User: What surface does this minibinder cover on its target, a collagen alpha-2(VIII) chain-like protein from Ruditapes philippinarum?

Target sequence, possibly a single domain: MHFECFSSICTCHILIFEKTFTNEGTGYDTSTGLFTAPVGGLYQFVIHTCAYKGKHSYLGLVLEGNVIAADANYGDESYGCNNFGAIVRVKSGSKIWVKSTSSGSNRQLYQSGYRFNTFSGLLVNN

Starting binder: MITMTVTPDDDDSITLTLRNDKGNEETARIKGKKTDEEDTYFFKGKDSLRRIRSLRRRFRRRFQ

Here is the predicted structure of the unmutated complex.
């Protein structure tokens, strides 16, 4: 399965993670790419992505429109994989998502049976 | 109930503490930093993620 993130004139900023492994509380909507926090509390979010060989990715973790964490990942002779995240206090009903913070023909993610692009969230305490 | 607290150590590290209602706790120090946003802590990299996972595993094993 291939996850394509951007073209040079992409109007879609939100990365959609189409398949869930777990979705307790049903906060993640695979049609929109939004996580809606079902309860308020301290959350851990982790973003794991792989840049396509010779391409880059510039991603941001967004809380209610504000980028609260961001990372650049550079592919080289092989597919570069990286992760970043945040531990953050979130109010009930808040929206959290992952976006690309840049576009261009040299931005591309890679996904295969060996490398998954994932977005995860965990309520660590209320 | 298990709670996590985050304590910034310096510009490059944060300490995560898991604690239960009985006062048992485990800690991990990871590469990360407090951001300008309230109650927001950034972390990056395989080593940091591995340490978070190890912290949770050690806590479950010892105090479950």

Expert: It covers a largely hydrophobic patch of beta strands, including the target's V46, A69, F84, I87, L122 and V124, along with the charged D71 and R89. The binder's fourth strand pairs with the target's backbone along the stretch from N83 to R89, while its first two strands and helix add side-chain contacts. All structures and binding effects here are a prediction model's presumably reasonable guesses, not measurements.

User: What happens with M4→Q and L49→T together? The binder's M4, in the first strand, packs on the target's I87 and V124, and its helix residue L49 on V46 and N83.

Expert: Predicted affinity falls. Q4 keeps V124 and a backbone hydrogen bond to the target's N125, but loses I87. T49 keeps both neighbors and adds a hydrogen bond to N83. Polar side chains probably cover this greasy surface less well, though neither mutation can be blamed alone.

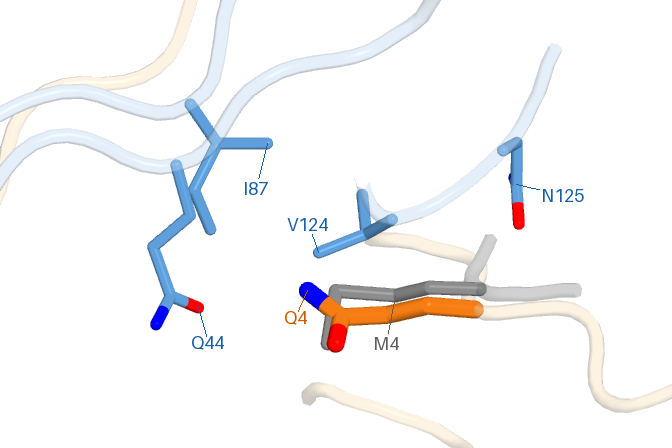
M4→Q near the target's Q44, I87, V124 and N125, with the old side chain gray, the new one orange and target residues blue. Throughout, dashed lines are the polar contacts of just the one model drawn; the description keeps to bonds found in a majority of the models.

User: The binder's K44, in the fourth strand, packs on the target's F84 and D71 and forms a salt bridge with D71. What about K44→F?

Expert: Predicted affinity is about the same, so the starting design remains the current lead. F44 only grazes N83 and F84, while the binder's F43 picks up contact with F84. The salt bridge seems dispensable, at least with this replacement.

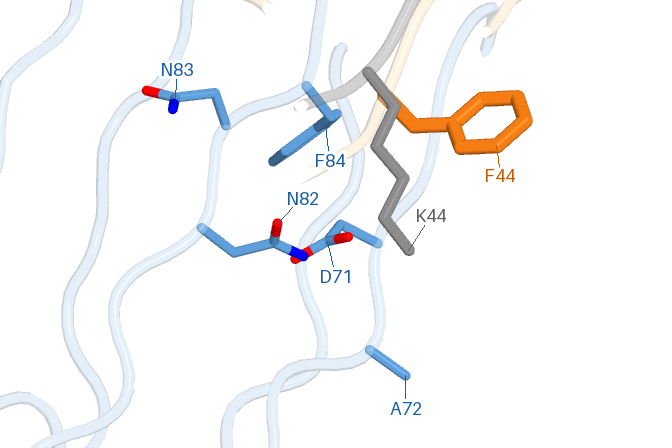
K44→F beside the target's D71, N83 and F84.

User: And R51→I, at a binder helix position with no steady target contact?

Expert: It comes out behind in the prediction. I51 makes no steady contact either, and although packing shifts elsewhere, the contacts don't explain the decline.

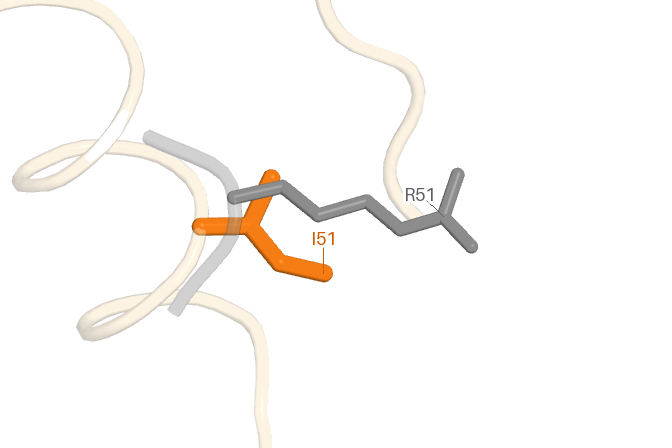
R51→I, with no target residue close enough to draw.

User: What if K44→E reverses the binder's charge next to the target's D71 and F84?

Expert: The mutant is less likely to bind, by the model. E44 still packs on F84 but puts a negative charge near D71. Repulsion plausibly makes this costlier than simply giving up the salt bridge, as phenylalanine does.

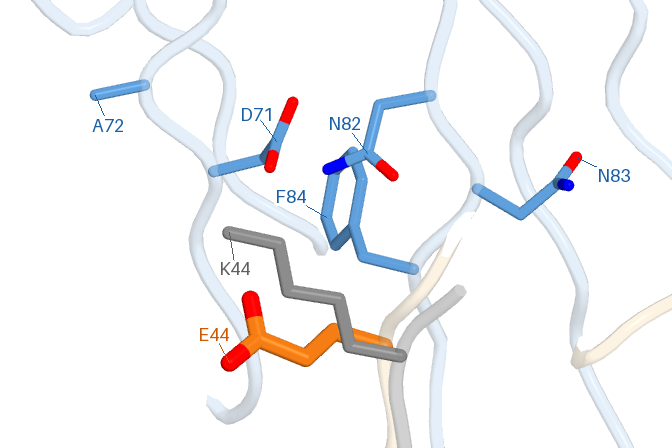
K44→E beside the target's D71, N83 and F84.

User: R56, in the binder's helix, packs on the target's L122. How does R56→M do?

Expert: Predicted affinity falls sharply, and the model cannot place the binder reliably. Methionine could in principle pack against leucine, so arginine's reach or charged tip may supply something more.

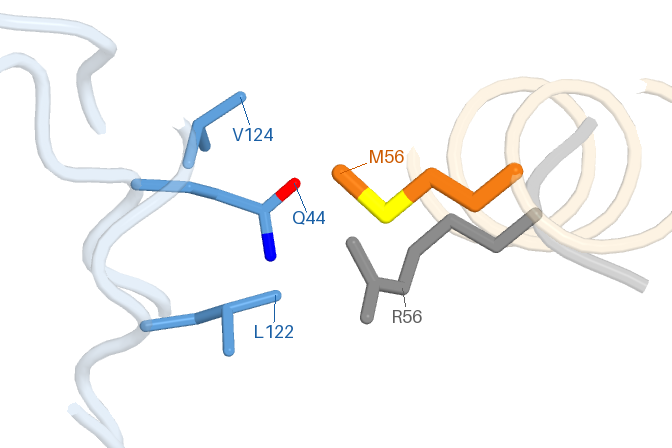
R56→M near the target's Q44, L122 and V124.

User: The binder's G45, in the loop after the fourth strand, makes a backbone hydrogen bond with the target's N83. What does G45→N do?

Expert: This mutant comes out far behind in the prediction, with no dependable binding arrangement. Glycine fits tight spaces and allows unusual backbone angles, and either property could matter here.

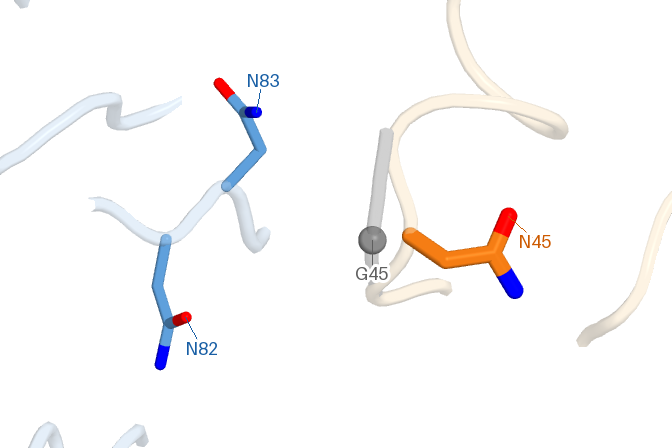
G45→N next to the target's N82 and N83.

User: What about D39→G with F42→M? The binder's loop residue D39 meets the target's R89 through packing, a backbone hydrogen bond and a salt bridge. Its strand residue F42 packs on A69 and F84.

Expert: Together they make binding less likely, by the model. G39 only brushes I87, V88 and R89, and M42 lightly touches I68 to A70, G85 and A86. Losing the charge pair, the aromatic packing or both could be responsible.

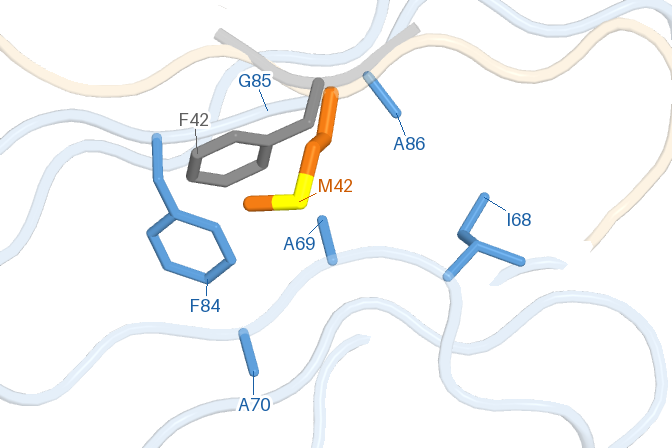
F42→M near the target's I68, A69, A70 and F84.

User: Suppose D39→M is paired with R56→M, changing the binder residues that meet the target's R89 and L122.

Expert: Predicted affinity drops steeply, and no trustworthy complex emerges. R56→M does that on its own, so this says little about methionine at 39.

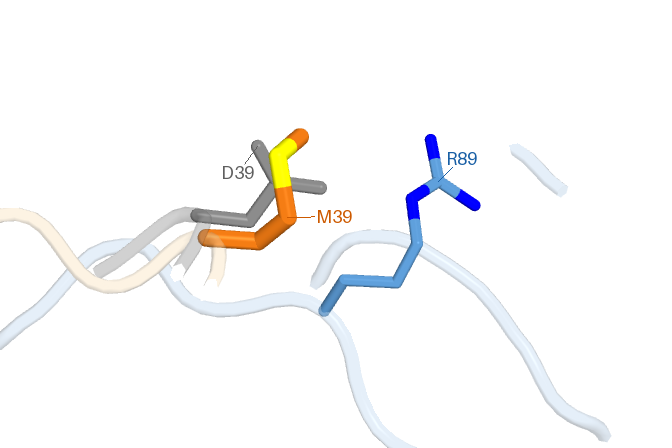
D39→M beside the target's R89.

User: How does K44→L fare in place of the binder lysine that touches the target's D71 and F84?

Expert: It comes out behind in the prediction, and its placement is uncertain. Leucine gives up the salt bridge, but so does the tolerated phenylalanine. Shape may therefore matter, though there are no reliable contacts to show how.

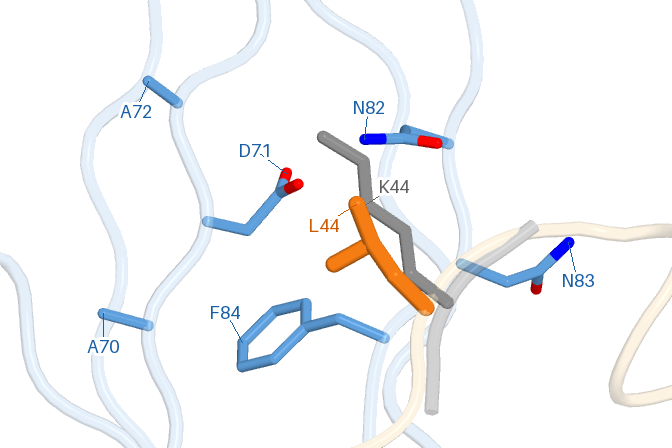
K44→L near the target's A70, D71 and F84.

User: D9 sits in a binder loop without steady target contact. What comes of D9→N?

Expert: Predicted affinity rises, and this mutant becomes the current lead. N9 has no steady contact either, and the binder's K44 stops packing on the target's D71. The contacts don't account for the gain, though removing a charge from this acidic loop might ease repulsion within the binder.

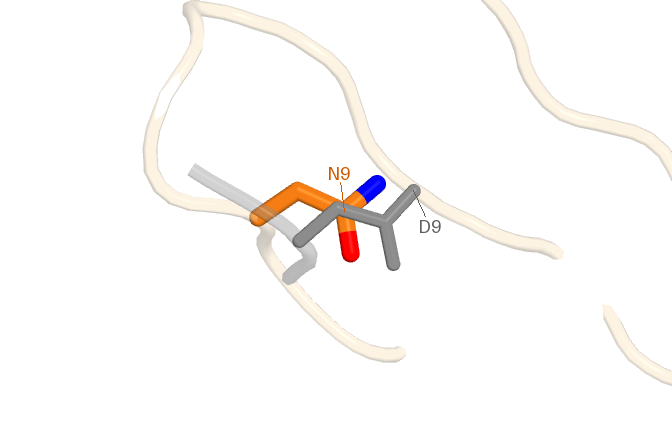
D9→N, with no target residue near enough to show.

User: In the current lead, the binder's R56 packs on the target's L122 and also hydrogen-bonds to its Q44. What about R56→E?

Expert: Binding becomes much less likely, by the model. E56 scarcely reaches either residue. Together with the methionine result, this suggests the site favors arginine's combination of length, positive charge and hydrogen-bond donors.

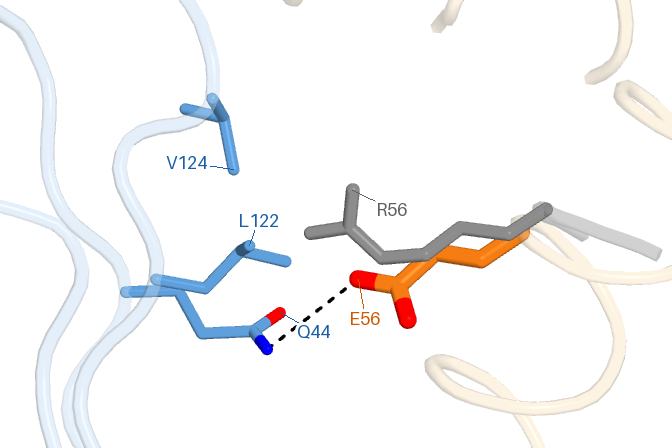
R56→E near the target's Q44, L122 and V124.

User: How about two binder loop mutations, T35→Q and D39→E? T35 just grazes the target's I68. In the current lead, D39 has packing and a backbone hydrogen bond with R89, but no salt bridge.

Expert: The pair comes out ahead in the prediction, and both join N9 in the current lead. Q35 hydrogen-bonds to the backbone of I68, while E39 keeps the R89 contacts and restores the salt bridge. Longer side chains plausibly reach these partners more easily, but their separate contributions are unknown.

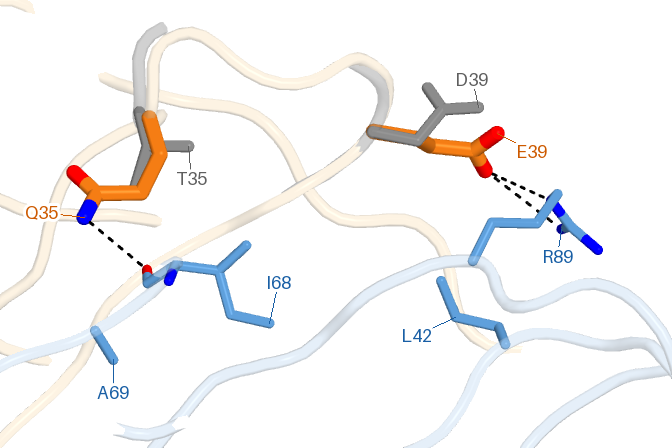
T35→Q and D39→E with the target's L42, I68, A69 and R89.

User: What does F42→S do to the binder position that packs on the target's A69 and F84?

Expert: Predicted affinity falls a long way, and the model finds no convincing fit. Small, polar serine probably cannot replace the ring's hydrophobic packing.

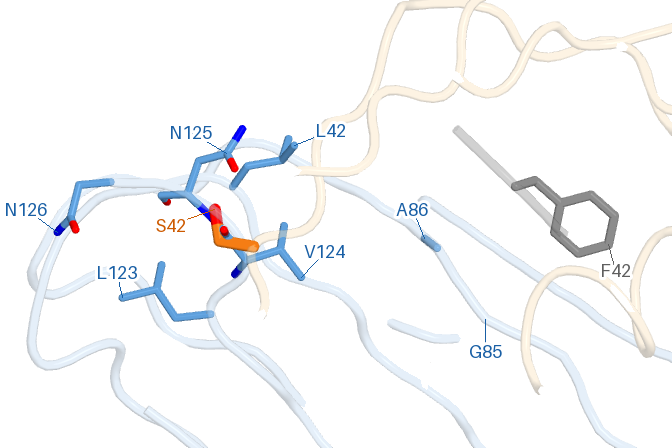
F42→S, overlaid on the earlier design's pose, with the target's L42, G85, A86 and V124.

User: The binder's Y41, in the fourth strand, makes a backbone hydrogen bond with the target's I87. And Y41→W?

Expert: The prediction puts it far behind the current lead. W41 keeps that bond and adds packing on I87, but the binder's F42 loses the target's F84, and its L49 loses N83. The bulkier ring may shift the binder, gaining a local contact at the expense of others.

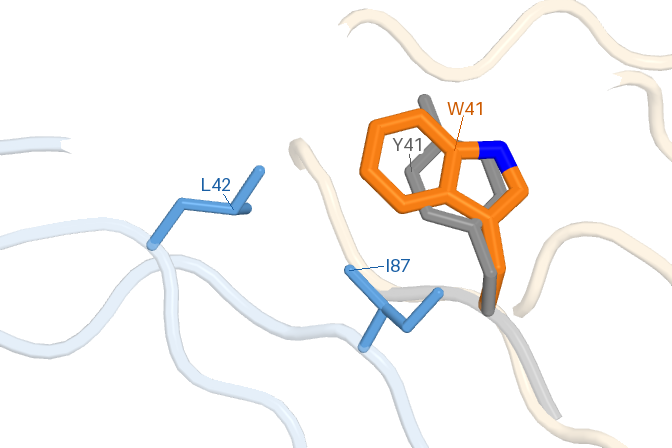
Y41→W beside the target's L42 and I87.

User: On the same binder strand, F43 packs on the target's Q44, V46, G85, A86 and I87, with a backbone hydrogen bond to G85. What about F43→W?

Expert: This mutant is more likely to bind, by the model, and takes over as the current lead. W43 keeps V46, G85, A86 and the backbone bond, trades Q44 and I87 for N83 and F84, and hydrogen-bonds to the backbone of the target's F45. The target's G85 has no side chain, which probably leaves room for the larger ring, and tryptophan's NH offers a donor that phenylalanine lacks.

Elsewhere, the binder's M4 regains I87 and its K46 hydrogen-bonds to the backbone of the target's C81, while its K44 loses the salt bridge to D71.

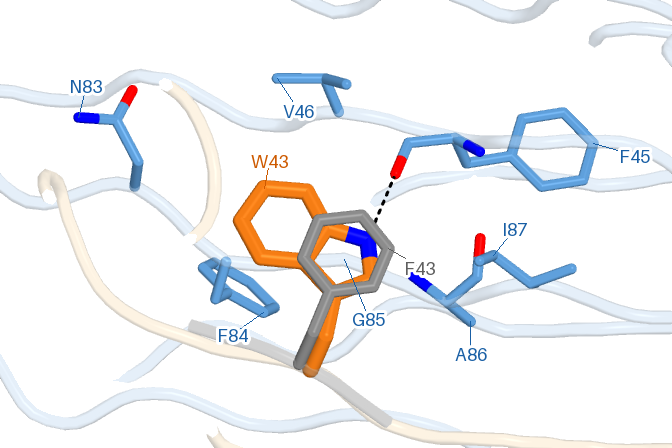
F43→W among the target's F45, V46, N83, F84 and G85.

User: L16, in the binder's second strand, packs on the target's I87. What follows from L16→A?

Expert: There is a large fall in predicted affinity. A16 makes no steady target contact. Alanine is probably too short to cover I87, and it may also weaken the binder's own packing.

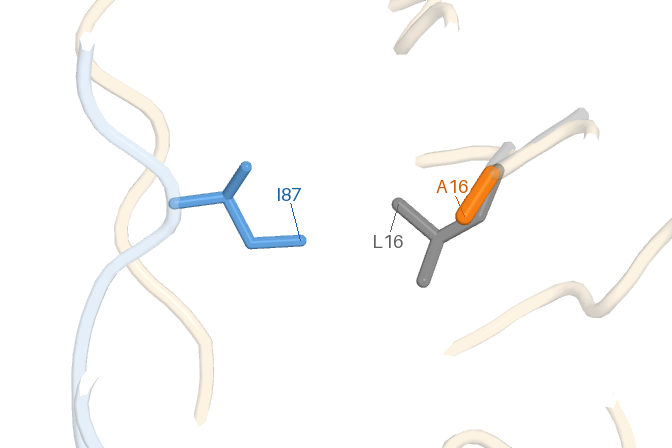
L16→A beside the target's I87.

User: The binder's Q35 hydrogen-bonds to the backbone of the target's I68. How does Q35→W do?

Expert: It is far less likely to bind, by the model, which settles on no reliable placement. Tryptophan may be too bulky and rigid to make the bond that glutamine's flexible amide does.

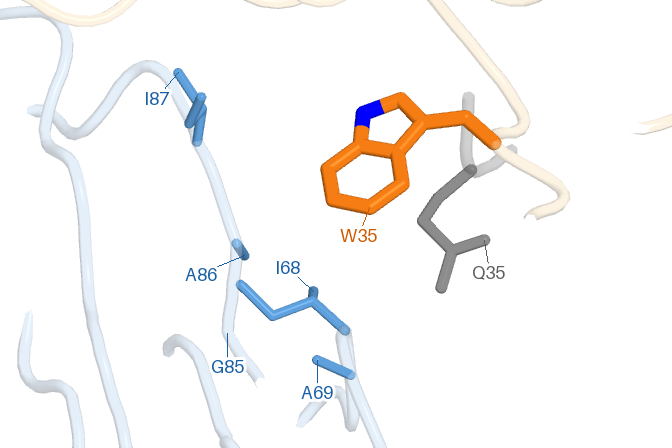
Q35→W, overlaid on the earlier design's pose, with the target's I68, A69, A86 and I87.

User: Which design is best overall?

Expert: The one carrying D9→N, T35→Q, D39→E and F43→W. It comes out far ahead of the starting design in the prediction, with a confidently modelled interface.

Final binder: MITMTVTPNDDDSITLTLRNDKGNEETARIKGKKQDEEETYFWKGKDSLRRIRSLRRRFRRRFQ

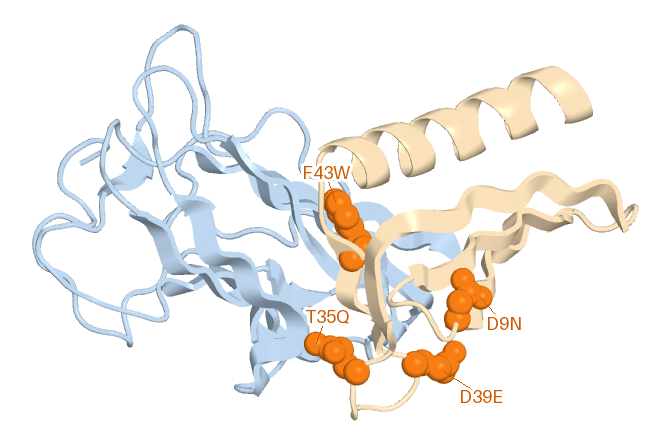
The whole final complex, with the target pale blue, the binder pale orange and side chains that differ from the start as orange spheres.

User: So what does this target want from a binder?

Expert: The predictions favor a strand that pairs with the target's backbone at N83, G85, I87 and R89, with glycine kept at binder position 45. Along it, they favor tyrosine at 41, phenylalanine at 42 against the target's A69 and F84, and tryptophan at 43 over G85, donating a hydrogen bond to the backbone of F45.

Around that strand, they favor leucine at binder position 16 on the target's I87, and arginine at 56 reaching its Q44 and L122. Glutamine at 35 for the I68 backbone and glutamate at 39 for R89 are favored as a pair. Hydrophobic side chains at 4 and 49 also look preferable, though that evidence comes from a double mutant. Away from the interface, the model prefers asparagine to aspartate at 9 and arginine to isoleucine at 51, for unclear reasons.

The predictions discourage shrinking binder positions 16 or 42, putting tryptophan at 35 or 41, and replacing R56 with methionine or glutamate. Position 44 appears not to need a salt bridge with the target's D71, but lysine or phenylalanine does better there in the model than glutamate or leucine.